Shaping an antibody interface against Tolumonas SufE

A leucine in the N-terminal loop of the target, the Fe-S metabolism protein SufE from Tolumonas, offers a nonpolar side chain that both chains of an antibody Fv can reach. Every structure here is computed, and each verdict reflects a predicted interface rather than a measured affinity.

Target sequence: MTELFDFTVHFPVGAGTALDENHVRQLLADANSWEERYRQLLLLAKQVPSVPQLWRHPDHEVGGCESRVWLLLCRDDAGKYHFAVDSESRIVKALLITILAAANHQTADKIHRIQVASYLAELGFAQHITLSRTNGLQAVWKKMSDFCASFA

Starting Fv: VH: QVQLVESGPALVKPTQTLTLTCSFSGFSLYSVPIGISWIRQPPGKALEWLALILPNDKKFYSSSLKTRLTISKDTSKSQVVLTMTNMDPVDTATYYCARLAFWLSPRQAGFDLWGRGTLVTVSS VL: QPVLTQPPSASGTPGQRVTISCSGSSSIIGRRTVSWYQQVPGTAPKLLIYGNNKRRSGVPDRFSGSKSATSASLAISGLQSEDEADYYCAAFDPSLDFDTVFGGGTKLTVL

The two are predicted to dock like this:
Amino acid sequence: MTELFDFTVHFPVGAGTALDENHVRQLLADANSWEERYRQLLLLAKQVPSVPQLWRHPDHEVGGCESRVWLLLCRDDAGKYHFAVDSESRIVKALLITILAAANHQTADKIHRIQVASYLAELGFAQHITLSRTNGLQAVWKKMSDFCASFA
Amino acid sequence: QVQLVESGPALVKPTQTLTLTCSFSGFSLYSVPIGISWIRQPPGKALEWLALILPNDKKFYSSSLKTRLTISKDTSKSQVVLTMTNMDPVDTATYYCARLAFWLSPRQAGFDLWGRGTLVTVSS
Amino acid sequence: QPVLTQPPSASGTPGQRVTISCSGSSSIIGRRTVSWYQQVPGTAPKLLIYGNNKRRSGVPDRFSGSKSATSASLAISGLQSEDEADYYCAAFDPSLDFDTVFGGGTKLTVL
């Protein structure tokens, strides 16, 4: 079965959705231990539908990531940015969802001001996420930032 | 700059195969979820949709013309190609290349960018 | 094959409101997403309205669109001489059929 990609159905994450920055901050702040925080990250990955396999195409794949990551990006007619991600790694997908809860459905100015490392540290991940996962997340973030800049 | 430019023969004989090329610039098929479509307009008549190709190489054709149409893309050249077999004088029209944008959802789709078109005349 | 019916012509005077209809069966219009195009003679069409009622960036707010189960409408308020053009509706099926159907077009004359 082939279908066109629909950001509102296949990746309902970000401002104006049930899975926004405030929801993610509350969810992770309520975790009492690293083990519980890790469990909540895996549950986040399960809450978001998989990007349909037809759209997990090599042309959407982000290089420089330890696990395979696909990124779809769009600027809407009002100048807001919409991103959708999937990964073969549940934890990588969950970390990207965490970032996109803050960044998705925002203007270029808002996205540009997000300090991803500080944001993840505020959520308790600075000491527990491997360097390769951090580098992979930065590769995705760079691609998102470059996309926003291409409309300057 | 963002644009689409059609090229191909201006005159074709009946029964010949038409090949049209759409060259696009200022955007990439692979960085955004969009599609490239061919639409024609006979002189003084309505627009008629012909074909669509998506970045994932999925292809769609007008049901009435599908046996005569082939659409393909060459991403290294930033081109989309339409081939139409067995041309007839009734196929005389301006042929447009157009971009179908899918902002958030297929329910929000529209042809947001058009080439200026190329007139194809089929004569005996 | 699906058919979208538009009146062949419409007219109005400057400042008036003009409505251009686009009619089809519920199987054609009801499931499909409607867009509207302006075509000045000798030029390529220009997108005005998409997603039934969303105005393209840069299009004046005097253009608006609406849709019901069997019809769609383009409304132009505060009619101006530059609005004289051909107008086309198109219906796109977001299900896997992907047919785009164009209406027959409406020639709008500004008197």
């Amino acid at each position: 079965m082939t279908e066109l990609f629909d950001f509102t159905v296949h990746f309902p994450v970000g401002a104006g959705t049930a899975l926004d920055e405030n929801h993610v901050r509350q969810l992770l702040a309520d975790a009492n231990s690293w083990e519980e925080r890790y469990r909540q990250l895996l549950l986040l990955a399960k809450q978001v539908p998989s990007v349909p396999q037809l759209w997990r195409h090599p042309d959407h794949e982000v290089g420089g990531c330890e696990s395979r990551v696909w990124l779809l990006l769009c600027r809407d007619d009002a100048g807001k940015y919409h991103f959708a991600v999937d990964s073969e790694s549940r934890i990588v997908k969950a970390l990207l969802i965490t970032i996109l809860a803050a960044a998705n459905h925002q203007t270029a100015d808002k996205i540009h001001r997000i300090q991803v490392a500080s944001y993840l540290a505020e959520l308790g991940f600075a000491q527990h996420i491997t360097l390769s996962r951090t580098n992979g997340l930065q590769a995705v973030w760079k691609k998102m930032s470059d996309f926003c800049a291409s409309f300057a | 700059q963002v644009q689409l430019v059609e090229s191909g023969p201006a005159l074709v004989k009946p029964t010949q195969t038409l090949t049209l090329t759409c060259s696009f610039s200022g955007f990439s098929l692979y960085s955004v979820p969009i599609g490239i479509s061919w639409i024609r307009q006979p002189p003084g008549k309505a627009l008629e949709w012909l074909a669509l190709i998506l970045p994932n190489d999925k292809k769609f054709y007008s049901s009435s013309l599908k046996t005569r149409l082939t659409i393909s893309k060459d991403t290294s050249k930033s081109q989309v190609v339409l081939t139409m077999t067995n041309m007839d004088p009734v196929d005389t029209a301006t042929y447009y290349c157009a971009r179908l944008a899918f902002w958030l959802s297929p329910r929000q789709a529209g042809f947001d960018l058009w080439g200026r078109g190329t007139l194809v005349t089929v004569s005996s | 094959q699906p058919v979208l019916t538009q009146p062949p012509s419409a007219s109005g005077t400057p400042g008036q409101r003009v409505t251009i209809s686009c009619s089809g069966s519920s199987s054609i219009i009801g499931r499909r997403t409607v867009s509207w195009y302006q075509q000045v003679p000798g030029t390529a069409p220009k997108l005005l309205i998409y997603g039934n009622n969303k105005r393209r960036s840069g299009v004046p707010d005097r253009f608006s669109g609406s849709k019901s189960a069997t019809s769609a409408s383009l409304a132009i308020s505060g009619l101006q001489s530059e609005d004289e053009a051909d107008y086309y509706c198109a219906a796109f099926d977001p299900s896997l059929d992907f047919d785009t159907v164009f209406g027959g077009g409406t020639k709008l004359t500004v008197l």

The prefixes H: and L: mark the antibody's heavy and light chains, and residues without a prefix belong to the target. Numbering runs sequentially along each chain, without an antibody numbering scheme.

In the starting model, that leucine, L4, lies against H:L54 in CDR-H2, H:F102 and H:P106 in CDR-H3, and L:F98 in CDR-L3. Further along the target loop, D6 accepts a hydrogen bond from H:S105, and the backbone of F7 pairs with that of H:L104. H:W103 rests on D76 and D77 at the end of a strand, while CDR-H1 reaches the helical residues D59 and F147. Each variant is built on the best design so far and compared with it, and only substitutions from an improved variant are kept.

With H:S31T/L:P94Y, the modelled interface improves. Threonine adds a methyl group in CDR-H1 but, like serine, only grazes L73 and F147. The CDR-L3 tyrosine brushes L4, where proline had no steady contact. Elsewhere, H:Y30 gains contact with H60 and H:L104 with T8, so the benefit may be indirect. Both substitutions are carried forward.

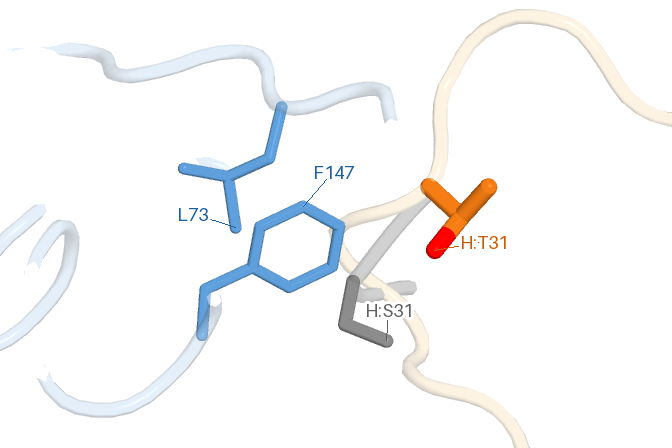
H:S31T beside L73 and F147, with the old side chain in gray, the new one in orange and target residues in blue. In every panel, a dashed line is a polar contact in that particular model; the description keeps to bonds found in a majority of the models.

The variant H:L54V/H:S105N makes the modelled interface deteriorate sharply. Beforehand, H:L54 lies against E3 and L4, and H:S105 hydrogen-bonds to D6. Afterwards the antibody cannot be placed reliably, so there are no contacts by which to judge the shorter valine or the longer asparagine.

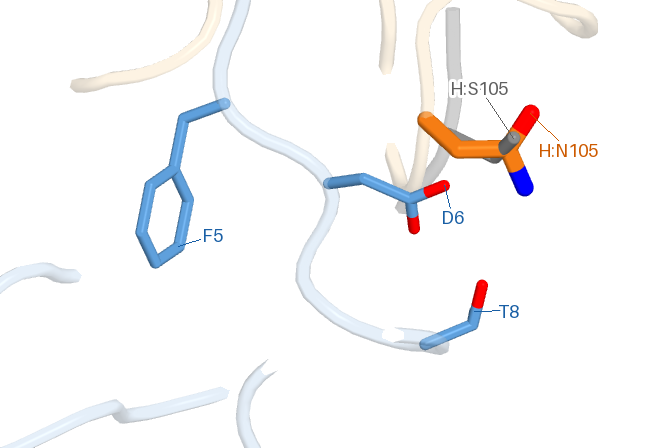
H:S105N with target residues F5, D6 and T8.

For H:S105N/L:R31G, the modelled interface also deteriorates greatly. Asparagine touches D6 without making serine's hydrogen bond, and position L:31 in CDR-L1 has no lasting contact before or after. New contacts from H:K58 to L54 and from L:F98 to E3 do not compensate. Both variants share H:S105N, which suggests a poor fit in this particular background, although neither isolates it.

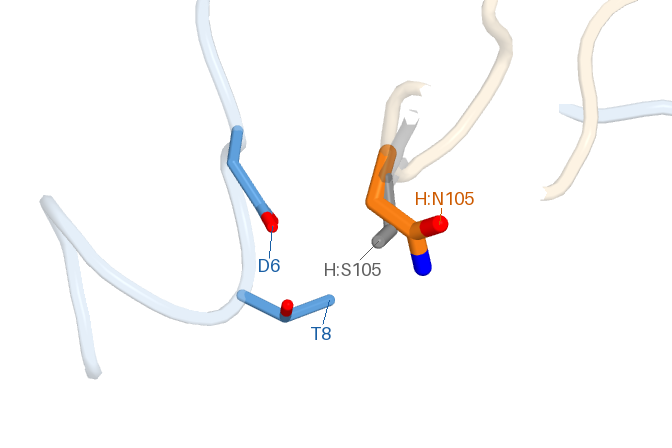
H:S105N near target residues D6 and T8.

The modelled interface deteriorates with H:T31S/L:Y94G. The restored serine skims L73, C74 and F147, glycine barely reaches T2 and L4, and H:Y30 loses H60. Since the threonine and tyrosine made only glancing contacts themselves, their bulk may serve to position the loops.

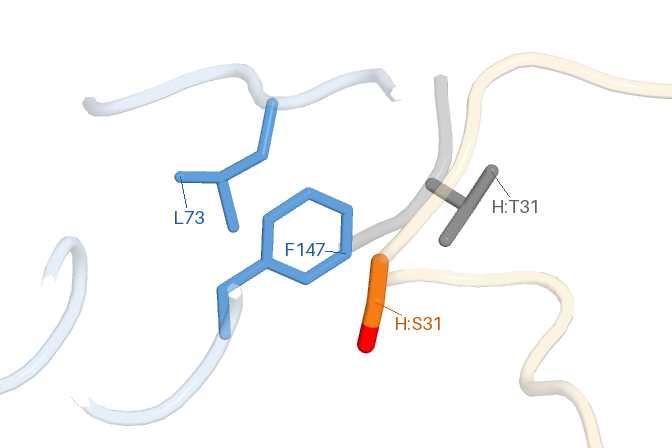
H:T31S beside target residues L73 and F147.

Under H:S105G/L:L96N, the modelled interface deteriorates. Glycine has no hydroxyl to offer D6 and merely brushes it and F5. In CDR-L3, the leucine had rested against L4, whereas the polar asparagine makes no steady contact. Either loss could contribute, despite a new contact between L:F98 and E3.

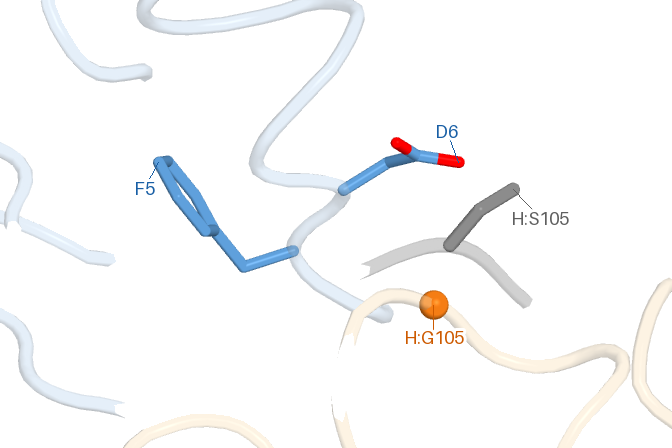
H:S105G with target residues F5 and D6.

Next comes H:P33G/H:S105N/L:D97N, and the modelled interface improves. The substituted positions do not explain why: glycine gives up proline's contacts with F7 and C74, H:N105 trades the hydrogen bond to D6 for a faint touch, and position L:97 stays clear of the target. Around them, H:T31 settles against F147, H:V32 against F7 and H:K58 against L54, while contacts from H:Y30 to H60, H:L104 to T8 and L:Y50 to D77 disappear.

Replacing a rigid proline may let CDR-H1 rearrange so that the neighbouring valine takes over at F7. H:S105N is evidently acceptable in this company, and the serine's hydrogen bond is dispensable. All three substitutions enter the best design so far.

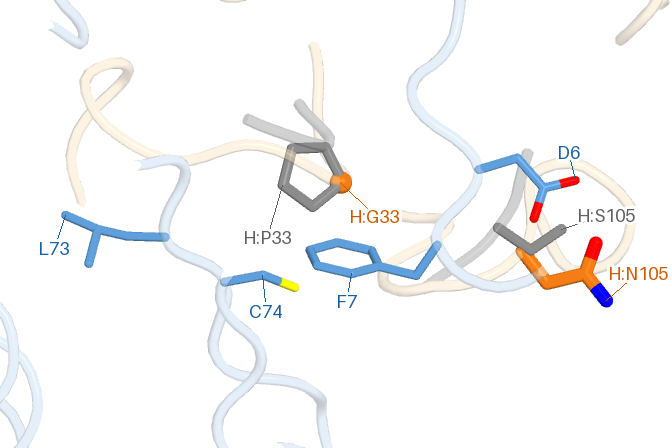
H:P33G/H:S105N among target residues D6, F7, L73 and C74.

With H:W103H/H:N105K, the modelled interface deteriorates severely. Tryptophan had spanned C74, R75, D76 and D77, and asparagine had grazed D6, but the variant has no dependable placement. The smaller histidine may cover the strand poorly, and a lysine that could in principle pair with D6 does not rescue the combination.

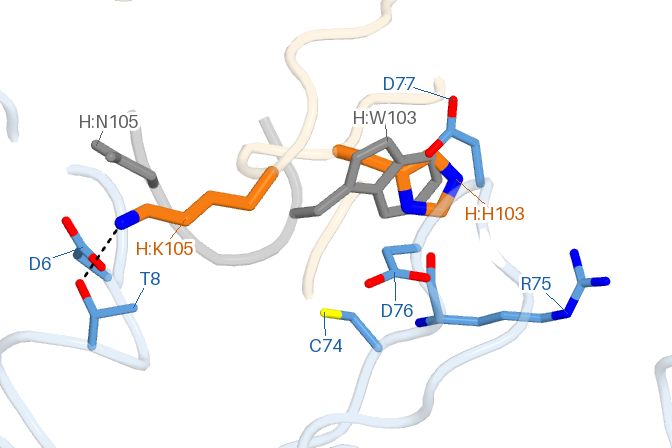
H:W103H/H:N105K with target residues D6, T8 and C74 through D77.

The combination H:Y30F/H:T31S/H:R107K causes the modelled interface to deteriorate. Phenylalanine keeps tyrosine's contact with D59, and serine retains F147 while adding a hydrogen bond to the L73 backbone. In CDR-H3, however, arginine's salt bridge to D6 vanishes, and lysine finds no steady partner. This is the likeliest cost, since lysine preserves the charge but lacks arginine's reach and broad guanidinium group.

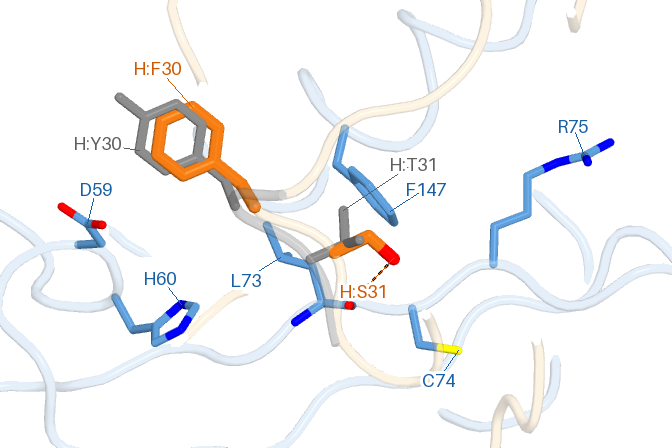
H:Y30F/H:T31S with target residues including D59, H60, L73 and F147.

The modelled interface deteriorates steeply with H:Y30H/H:P106Y. Histidine stays against D59 and adds hydrogen bonds involving D59 and H60. The new tyrosine keeps proline's partners, L4 and D6, extends to T2 and F5, and hydrogen-bonds to the L4 backbone. The light chain also gains polar contacts with D77. Yet H:W103 loses R75, and H:R107 loses its salt bridge to D6. A bulky ring in place of proline may distort CDR-H3, at a cost the added contacts cannot repay.

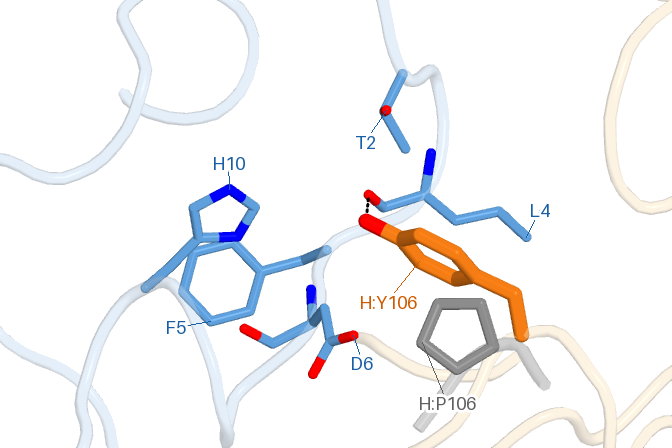
H:P106Y among target residues T2, L4, F5, D6 and H10.

When L:S95W/L:F98M is introduced in CDR-L3, the modelled interface deteriorates. Tryptophan only skims M1, as serine did, methionine retains phenylalanine's contacts with E3 and L4, and H:N56 gains a hydrogen bond to the L54 backbone. The contacts offer no clear explanation, though a flexible methionine may support L4 less well than a flat ring.

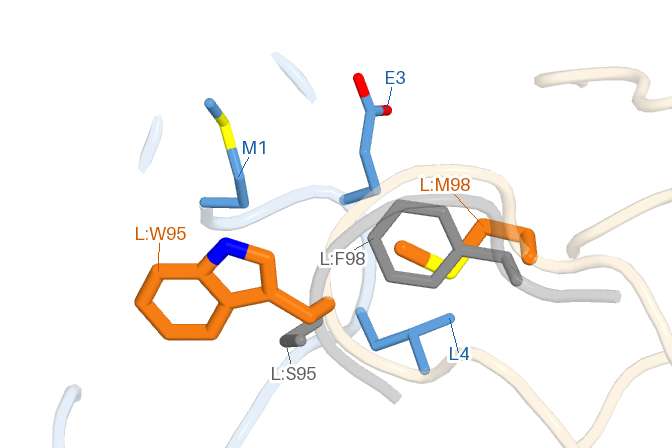
L:S95W/L:F98M near target residues M1, E3 and L4.

With H:F102L/H:P106A/L:F98M, the modelled interface deteriorates drastically. All the original residues touched L4, with H:P106 also meeting D6 and L:F98 meeting E3. The variant yields no trustworthy arrangement of the complex. Because the replacements remain nonpolar, shape and rigidity probably matter here as well as hydrophobicity.

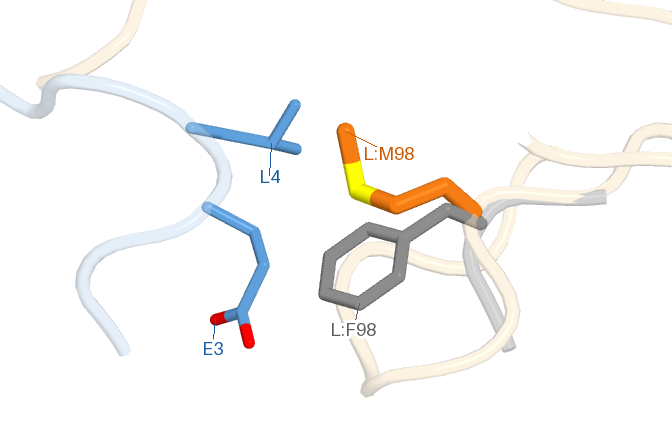
L:F98M beside E3 and L4, with the variant laid onto the earlier design's pose.

The pair H:F102K/L:S95E makes the modelled interface deteriorate heavily. Charged side chains replace a ring lying against L4 and a serine brushing M1, and the antibody's position becomes uncertain. Burying lysine beside a leucine would be costly, although the glutamate's part cannot be separated out.

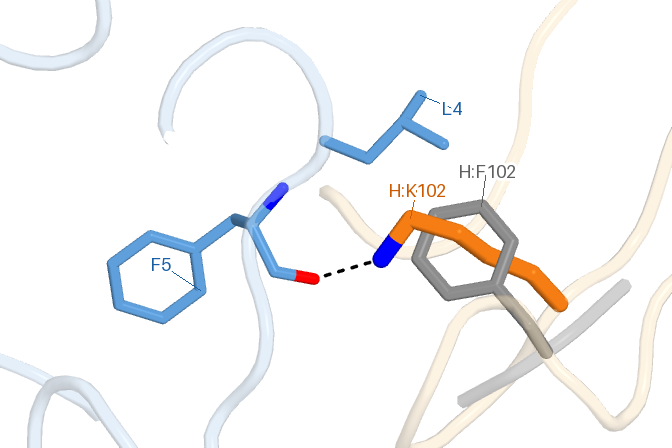
H:F102K with target residues L4 and F5.

For H:K58Q/H:F102I/H:N105I, the modelled interface deteriorates sharply. The old side chains met L54, L4 and, faintly, D6, respectively, while the new ones cannot be located with confidence. Leucine, lysine and isoleucine at H:102 have now each accompanied this result, which points to a need for the aromatic ring, though always alongside other substitutions.

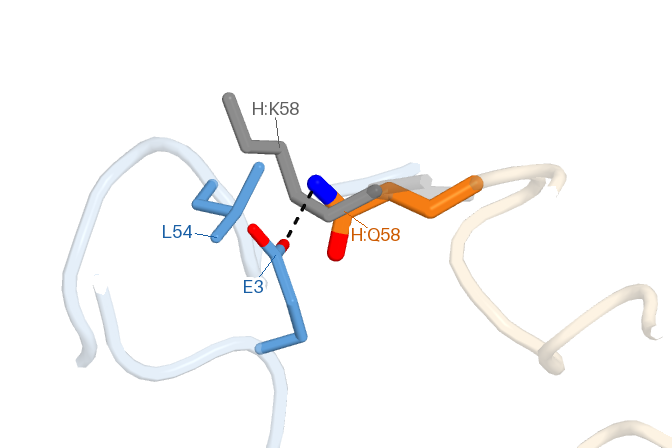
H:K58Q near target residues E3 and L54.

The modelled interface deteriorates greatly with H:K58N/L:F92V/L:S95T. In CDR-H2, asparagine exchanges lysine's contact with the helical L54 for a hydrogen bond to E3. In CDR-L3, valine loses phenylalanine's contact with L4, while threonine grazes M1 much as serine did. A gap beside L4 is a plausible cause, but the change at H:58 may contribute.

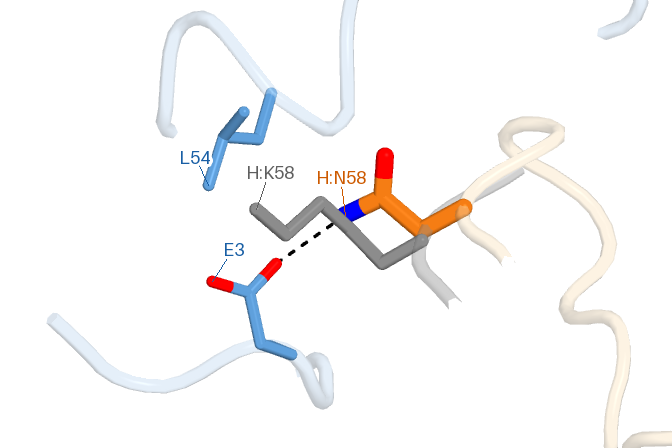
H:K58N near target residues E3 and L54.

With H:L54V/L:R31G, the modelled interface improves. Valine only brushes E3 and L4, against which leucine had packed, position L:31 remains out of steady contact, and H:L104 gains a contact with the target's H105. These contacts do little to explain the gain. Each substitution earlier fared badly when paired with H:S105N, yet both are now kept in a design containing that asparagine, so their effects appear to depend on the surrounding sequence.

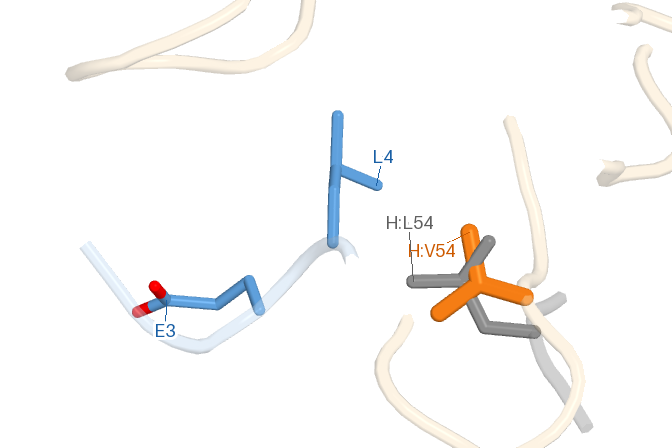
H:L54V beside target residues E3 and L4.

This variant is the best overall, with a confidently modelled interface that is greatly improved over the start. It carries H:S31T/H:P33G/H:L54V/H:S105N and L:R31G/L:P94Y/L:D97N.

Final Fv: VH: QVQLVESGPALVKPTQTLTLTCSFSGFSLYTVGIGISWIRQPPGKALEWLALIVPNDKKFYSSSLKTRLTISKDTSKSQVVLTMTNMDPVDTATYYCARLAFWLNPRQAGFDLWGRGTLVTVSS VL: QPVLTQPPSASGTPGQRVTISCSGSSSIIGGRTVSWYQQVPGTAPKLLIYGNNKRRSGVPDRFSGSKSATSASLAISGLQSEDEADYYCAAFDYSLNFDTVFGGGTKLTVL

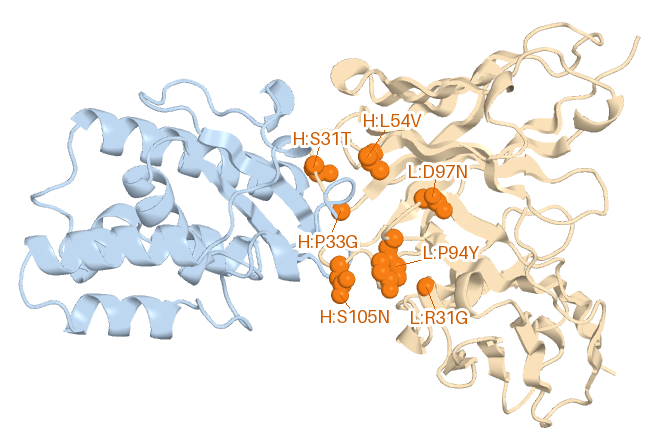
The whole final complex, with the target in pale blue, the antibody in pale orange and side chains that differ from the start as orange spheres.

Against this target, the predictions favor a shaped, largely aromatic enclosure for L4, built from H:F102, H:P106, L:F92 and L:F98. They also favor a broad ring at H:103 across C74 to D77 and an arginine at H:107 to pair with D6. Backbone hydrogen bonds from H:L104 to F7 and from H:V32 to L73 support the final model, with the nonpolar H:V32 nestled among F5, F7, W55 and L72, and H:T31 against L73 and F147.

The changes to avoid, as inferred from combined substitutions, are smaller or charged replacements for the rings around L4, extra bulk at H:106, and lysine in place of H:R107. Smaller residues at H:33 and H:54 and asparagine at H:105 suit the final model, but the predictions favor them only as part of a compatible combination.